# Fitting a helical minibinder to YncA

This site on the N-acyltransferase YncA, from Pseudomonadota, posed a problem of mixed chemistry. Small nonpolar patches lay among charged side chains and exposed backbone, so a binder had to cover them without stranding polar groups away from water.

Target sequence: MAIIRDATERDIASILVILNDAIETTTASWDHEKSTPERCTAWYEARRAKGFPVLVAEEEGNVIGFASFDIFRPFQGFLHTAEHSIYVARDARRQGAGRALIAELAARARALDMHVLVAGIEANNAASIALHQQAGFEAVGRLPQVGRKFNRWLDLVFMQKALG

Starting 91-residue minibinder: SAEDAEFEAKHKIAREQLAAIEKQLKKPKVDPQEVDQALQLAEMRIKRLLKKSKDNPDQYGRAQKLLEALKRLERIFEKRFPEWVREHRGR

Folding the sequences together gives this model.
Amino acid sequence: MAIIRDATERDIASILVILNDAIETTTASWDHEKSTPERCTAWYEARRAKGFPVLVAEEEGNVIGFASFDIFRPFQGFLHTAEHSIYVARDARRQGAGRALIAELAARARALDMHVLVAGIEANNAASIALHQQAGFEAVGRLPQVGRKFNRWLDLVFMQKALG
Amino acid sequence: SAEDAEFEAKHKIAREQLAAIEKQLKKPKVDPQEVDQALQLAEMRIKRLLKKSKDNPDQYGRAQKLLEALKRLERIFEKRFPEWVREHRGR
Repeated sequence: MAIIRDATERDIASILVILNDAIETTTASWDHEKSTPERCTAWYEARRAKGFPVLVAEEEGNVIGFASFDIFRPFQGFLHTAEHSIYVARDARRQGAGRALIAELAARARALDMHVLVAGIEANNAASIALHQQAGFEAVGRLPQVGRKFNRWLDLVFMQKALG
Repeated sequence: SAEDAEFEAKHKIAREQLAAIEKQLKKPKVDPQEVDQALQLAEMRIKRLLKKSKDNPDQYGRAQKLLEALKRLERIFEKRFPEWVREHRGR
């Protein structure tokens, strides 16, 4: 069973592998170029500087997923609204790590006085949409053709959950 | 008590956040918008700690030390990014 814990700097290499596979082979990230150890470290440190968690899912000593959140938009009115991202390694996706990550992430967001948690999900990612629905998120909007990757236009579905 | 445990957990978050902000401010390149947002979040959390600990002198004093550290970091930020602060905080 996967254990959800806070990442440390020792996890950066494992996070980077998962992230770069998502960048290269999926629409879970809309980046077109792989990240580097320096960029991933800077990302981790920026989240920590905001007091936000970076979570990893670990199974039998291996990091198989990660998740974090940041403020939805860079304005003071959004300081209680977070947008999250969740990544699970390709070979581990049927093991419940995504469900465990989203549950712990939502609990951490509530403990940090976040009011709403938002996910932006590519419209064809039915598994992620279903996962978020099961976690209590509702689809609240669709932005057609706002992204481009793999030589095709991508629709963005926004889902959100009120945290209380 | 549950209230004491909550204070300790949130104090730890704020303390670690301030250390992480200081590390960011020592880097040769950092995005001032990201640091300003981190400072705003830290301020909100520390002010809440002060409010909730008003009747506990030891906790209140510890929260005041966090506020002093935050003010020091805000001065460092303002000295490092004076044009950014003028454009985004003085509007």

All structures and outcomes were computed rather than measured, with each mutation's effect inferred from how a model rated the predicted interface.

The binder's first two helices met the target around Ala49 and Lys50, at the end of a target helix, and reached the loops nearby. Each variant was made from and compared with the parent sequence, meaning the best design up to that point. All mutations were in the binder.

## p.Lys27Ser and p.Gln37Tyr

Combining p.Lys27Ser with p.Gln37Tyr gave a large predicted loss. In the loop after helix 1, serine gave up the salt bridge from Lys27 to target Glu45. On helix 2, tyrosine packed against target Pro74 and hydrogen-bonded to its backbone, but lost glutamine's hydrogen bond and packing with target Lys50. Either mutation could have been responsible.

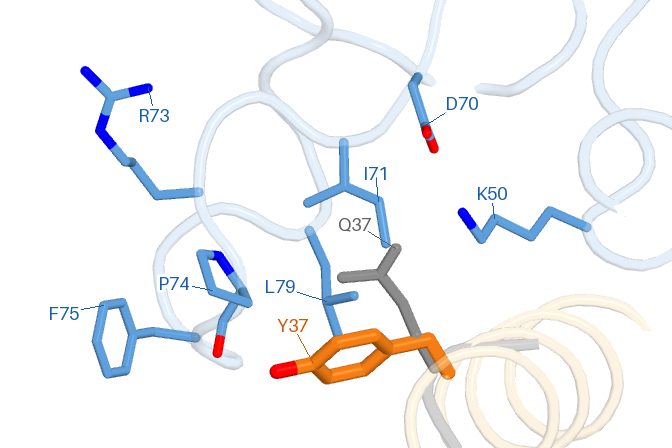
The p.Gln37Tyr site, with the old side chain gray, the new one orange, and target residues including Lys50, Ile71 and Pro74 blue. Each close-up shows one of several predicted models, with close polar atoms joined by dashes; the text follows the consensus of the predictions, so the two can differ.

## p.Gln37Thr and p.Arg48Lys

With p.Gln37Thr and p.Arg48Lys, both on helix 2, predicted binding was stronger, and this variant became the parent sequence. Threonine still rested against target Lys50 and Ile71 without glutamine's hydrogen bond, so that bond appeared dispensable. Binder Lys48 preserved the salt bridge to target Asp113. A compact threonine may have been easier to hold in place, although neither mutation was tested alone.

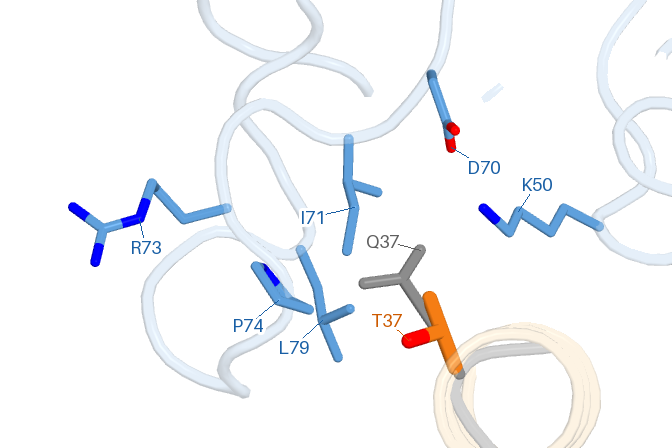
The p.Gln37Thr site beside target Lys50, Ile71 and Pro74.

## p.Ile13Val, p.Glu34Ile and p.Arg45Phe

The variant carrying p.Ile13Val, p.Glu34Ile and p.Arg45Phe was predicted to bind far worse. In the parent, Ile13 on helix 1 lay against target Leu112, while on helix 2, Glu34 paired with the charge of target Lys50 and Arg45 bonded to its backbone. The mutated binder could not be placed reliably, leaving no new contacts to interpret.

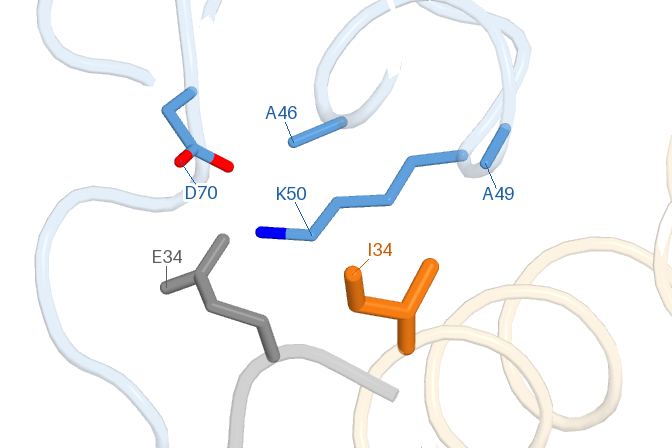
The p.Glu34Ile site with target Ala46, Ala49, Lys50 and Asp70.

## p.Ala38Gly, p.Arg45Phe and p.Ala69Glu

After p.Ala38Gly, p.Arg45Phe and p.Ala69Glu, the modelled interface deteriorated sharply. Ala38 on helix 2 had fitted against target Ala49 and Lys50, which glycine only grazed. Phe45 traded the backbone hydrogen bond for contact with target Leu112, and position 69 on helix 3 had no lasting target contact either way. Glycine removes a methyl group and tends to loosen helices, making it a plausible contributor.

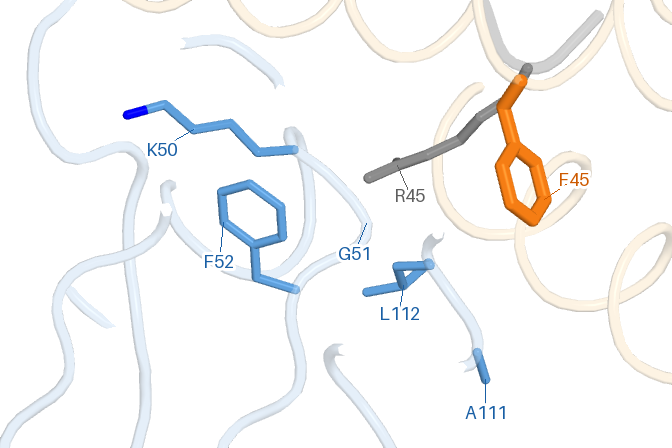
The p.Arg45Phe site near target Lys50, Phe52 and Leu112.

## p.Glu43Arg and p.Arg45Phe

Pairing p.Glu43Arg with p.Arg45Phe produced what was expected to be a much weaker binder. Phe45 again exchanged the bond to target Lys50 for packing on target Leu112, and binder Glu16 lost a salt bridge to target Arg48. Neither residue at position 43, on helix 2, steadily touched the target. The charge reversal may have acted indirectly, but the contacts did not settle this.

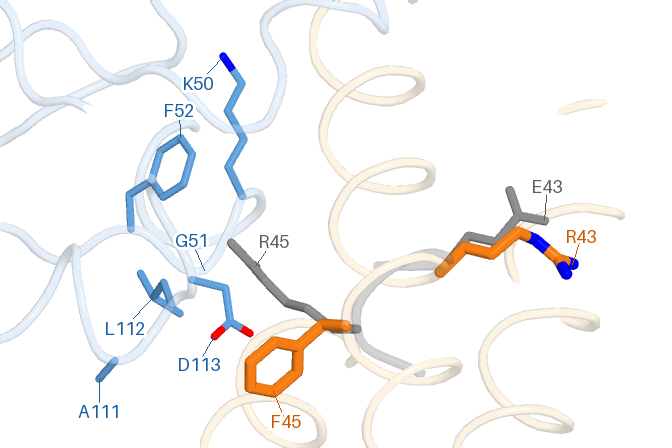
The p.Arg45Phe and p.Glu43Arg sites with target Lys50, Leu112 and Asp113.

## p.Lys10Leu, p.Gln24Leu and p.Glu34Ile

Together, p.Lys10Leu, p.Gln24Leu and p.Glu34Ile brought a predicted gain, and all three entered the parent sequence. On helix 1, Leu24 settled against target Ala49, which glutamine had only brushed. Lys10, initially paired with target Asp113, was by now hardly touching it, and leucine made no steady contact there.

Ile34 gave up the salt bridge to target Lys50, but packed on target Ala46 and removed a negative charge from beside target Asp70. Covering the two alanines and relieving that repulsion probably helped, though the contributions could not be separated.

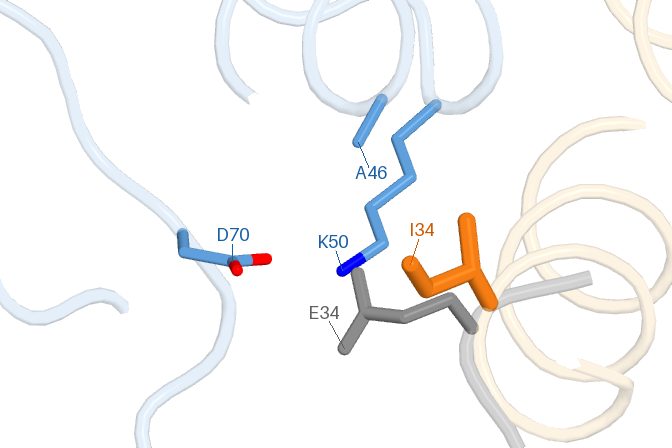
The p.Glu34Ile site among target Ala46, Lys50 and Asp70.

## p.Leu24Met, p.Gln40Asn and p.Leu41Pro

Introducing p.Leu24Met, p.Gln40Asn and p.Leu41Pro made predicted binding far weaker. Leu24 had covered target Ala49, Gln40 had hydrogen-bonded to target Gln76, and Leu41 had nestled among target Lys50, Phe52 and Leu79. No trustworthy arrangement emerged for this variant. Proline in the middle of helix 2 was the likeliest cause, since it cannot donate a helical backbone hydrogen bond.

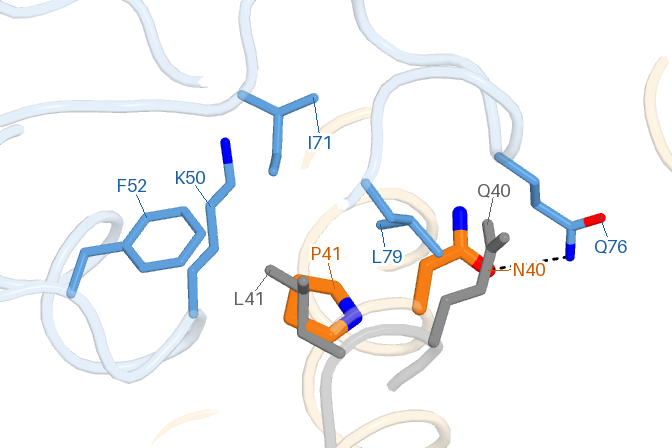
The p.Leu41Pro and p.Gln40Asn sites facing target Phe52, Gln76 and Leu79.

## p.Gln17Arg and p.Lys27Ser

The mutations p.Gln17Arg and p.Lys27Ser led to a large predicted loss. Gln17 on helix 1 had hydrogen-bonded to the backbone of target Ala49 and Lys50, whereas arginine merely leaned on target Lys50 and Gly51. Ser27 again lacked the bridge to target Glu45. Binder Ile13, Ala20 and Ile21 also lost contacts, suggesting that helix 1 sat less snugly, and a new salt bridge from Arg45 to target Asp113 did not compensate.

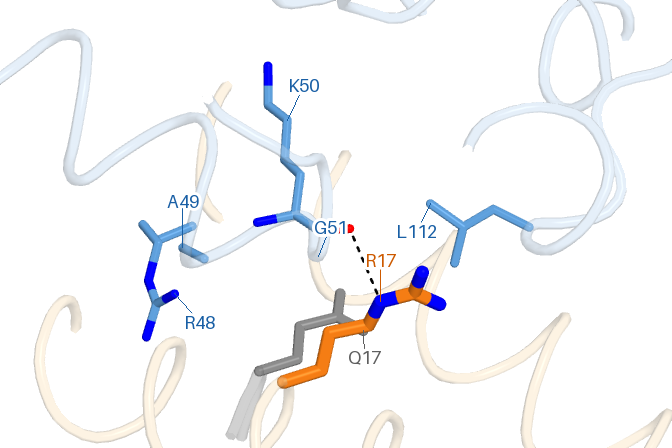
The p.Gln17Arg site next to target Ala49, Lys50 and Gly51.

## p.Ile13Ser, p.Ala38Ile and p.Gln40Ile

With p.Ile13Ser, p.Ala38Ile and p.Gln40Ile, the design was predicted to bind much worse. Its position on the target was uncertain, so only the parent's contacts offered clues. Serine would present little nonpolar surface to target Leu112, isoleucine at 38 might crowd target Ala49 and Lys50, and the new side chain at 40 could not hydrogen-bond to target Gln76.

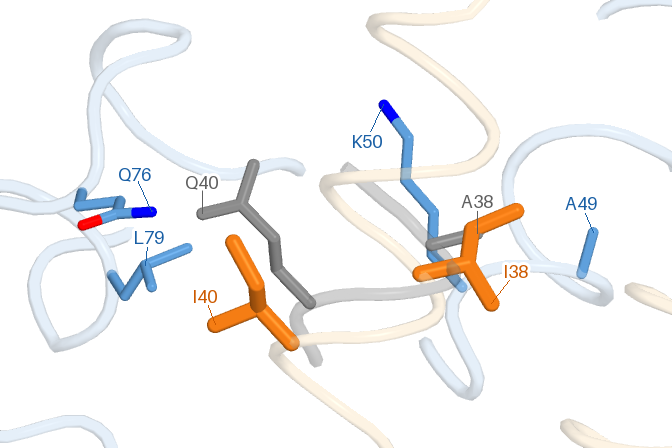
The p.Ala38Ile and p.Gln40Ile sites with target Ala49, Lys50, Gln76 and Leu79.

## p.Ile34Ala, p.Thr37Met and p.Leu41Phe

Under p.Ile34Ala, p.Thr37Met and p.Leu41Phe, the modelled interface deteriorated. The larger side chains reached further, Met37 adding target Pro74 and Phe41 adding target Ile71 and Met114. However, Ala34 no longer reached target Ala46, and binder Met44 lost its packing on target Leu79 and His80. Extra bulk in one part of helix 2 may have spoiled the fit further along.

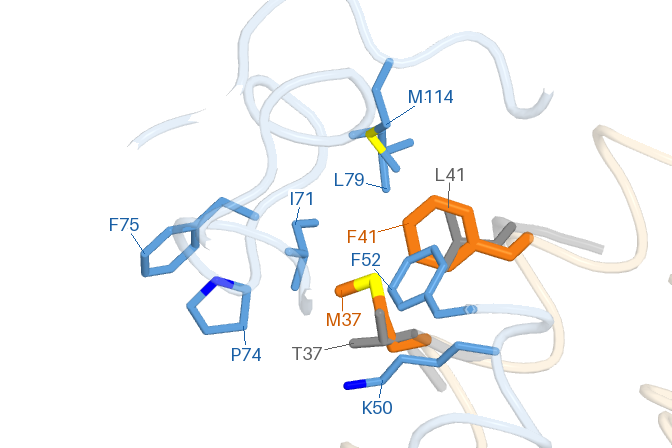
The p.Leu41Phe and p.Thr37Met sites near target Phe52, Ile71, Pro74 and Met114.

## p.Lys29Val and p.Arg45Phe

Making p.Lys29Val and p.Arg45Phe left predicted binding essentially unchanged, and the parent sequence was retained. Loop position 29 had no stable target contact before or after. Phe45 once more replaced the hydrogen bond to target Lys50 with packing on target Leu112. It was therefore tolerable here, suggesting that the earlier losses depended on its companion mutations or on the older parent.

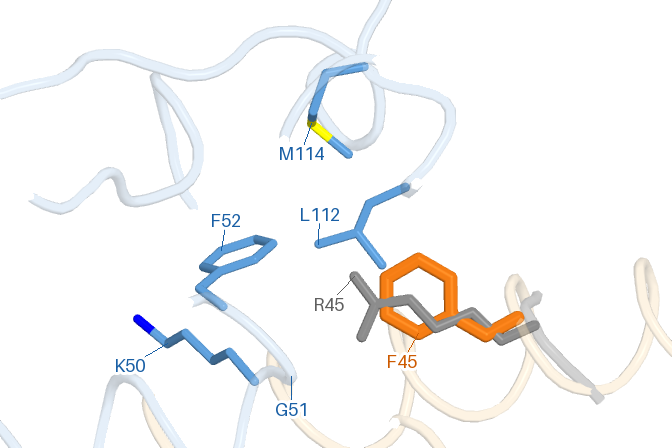
The p.Arg45Phe site beside target Lys50, Leu112 and Met114.

## p.Ile34Met, p.Ala38Trp and p.Arg45Trp

The combination of p.Ile34Met, p.Ala38Trp and p.Arg45Trp was expected to make a far weaker binder. It altered the residue covering target Ala46 and both of the others where they met target Lys50, and no dependable pose resulted. Tryptophan probably could not fit where Ala38 had sat. Variants with glycine and isoleucine there had also fared badly, though always alongside other mutations.

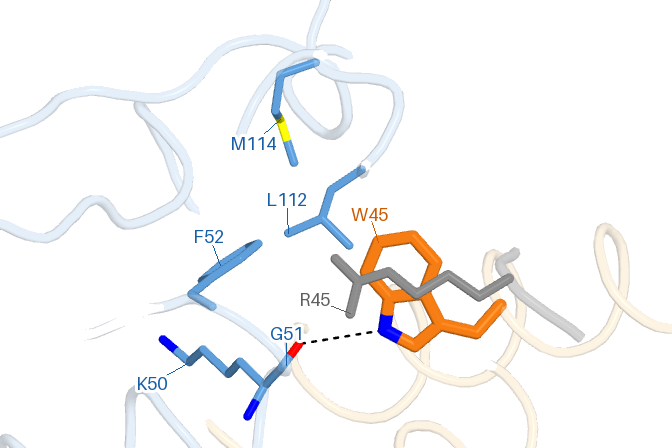
The p.Arg45Trp site with target Lys50, Phe52 and Leu112.

## p.Ile13Glu, p.Gln17Arg and p.Leu24Lys

Placing charges along helix 1 through p.Ile13Glu, p.Gln17Arg and p.Leu24Lys caused a steep predicted loss. Glu13 scarcely reached target Leu112, and Lys24 left target Ala49 for a glancing contact with target Glu45. Arg17 kept the backbone bond to target Lys50 but not to Ala49, which binder Ala20 and Ile21 also released. Charged groups, being costly to strip of water, seemed poorly suited to this face.

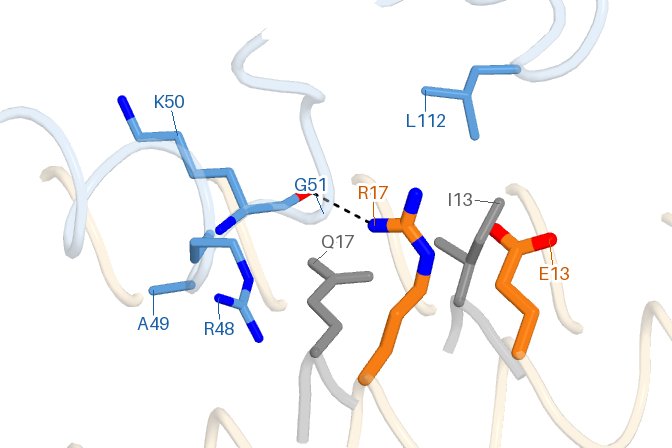
The p.Gln17Arg and p.Ile13Glu sites opposite target Ala49, Lys50 and Leu112.

## p.Ala20Gln, p.Leu41Met and p.Arg45Leu

For p.Ala20Gln, p.Leu41Met and p.Arg45Leu, predicted binding was weaker. Gln20 on helix 1 kept alanine's contacts with target Arg48 and Ala49 and added target Glu45. Met41 held target Phe52 and Leu79 but lost Lys50, while Leu45 surrendered its backbone bond without finding another partner. A looser hold around target Lys50 was a reasonable explanation.

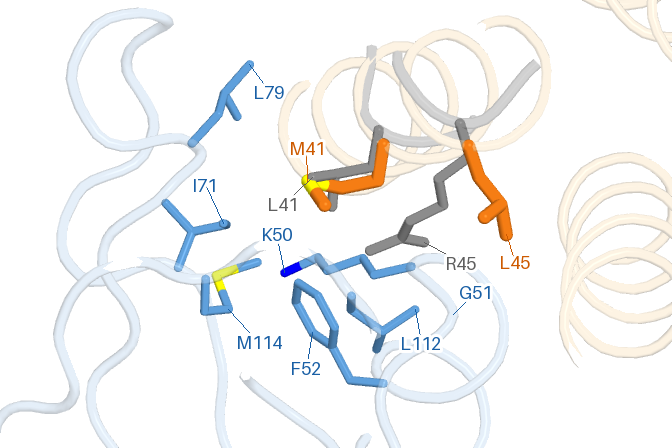
The p.Leu41Met and p.Arg45Leu sites around target Lys50, Phe52 and Leu79.

## p.Lys47Glu and p.Leu50Met

With p.Lys47Glu and p.Leu50Met, the design was predicted to bind about as well as the parent sequence, which stayed in place. Neither helix 2 position engaged the target consistently, before or after mutation, which fitted the neutral result.

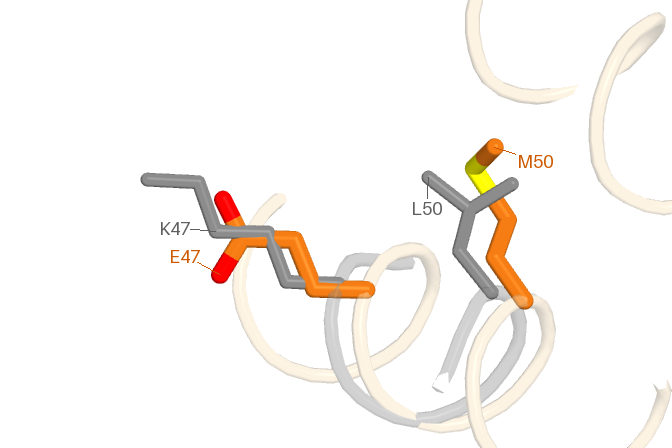
The p.Lys47Glu and p.Leu50Met sites, with no target residue near enough to be drawn.

## The resulting design

The best design overall carried p.Lys10Leu, p.Gln24Leu, p.Glu34Ile, p.Gln37Thr and p.Arg48Lys. It was predicted to bind better than the starting design, and its interface was modelled with confidence.

Final sequence: SAEDAEFEALHKIAREQLAAIEKLLKKPKVDPQIVDTALQLAEMRIKKLLKKSKDNPDQYGRAQKLLEALKRLERIFEKRFPEWVREHRGR

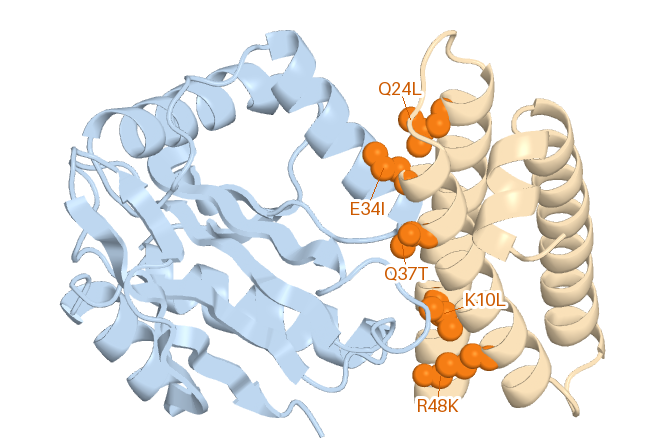
The final complex, with the target pale blue, the binder pale orange, and side chains that differ from the start as orange spheres.

## What YncA asked of a binder

The predictions favored a close, largely nonpolar fit around target Ala46, Ala49 and Lys50, supplied by binder Ala20, Ile21, Leu24, Ile34 and a small Ala38. Within it, the neutral amide of Gln17 bonded to the target backbone. Further out, they favored a compact Thr37 against target Ile71, and hydrophobic side chains elsewhere: Ile13 on target Leu112, Leu41 on target Phe52 and Leu79, and Met44 on target Leu79 and His80.

The preferred rim was polar. Binder Lys23 paired with target Glu9 and Glu45, Lys27 with target Glu45, and Lys48 with target Asp113, while Gln40 hydrogen-bonded to target Gln76. Binder position 45 accepted arginine or, in the final background, phenylalanine.

The predictions disfavored variants that removed Lys27, put charges at binder positions 13, 17 or 24, resized Ala38, added bulk at 37 and 41, or introduced proline into helix 2. Because mutations always came in groups, each of these preferences remained an inference.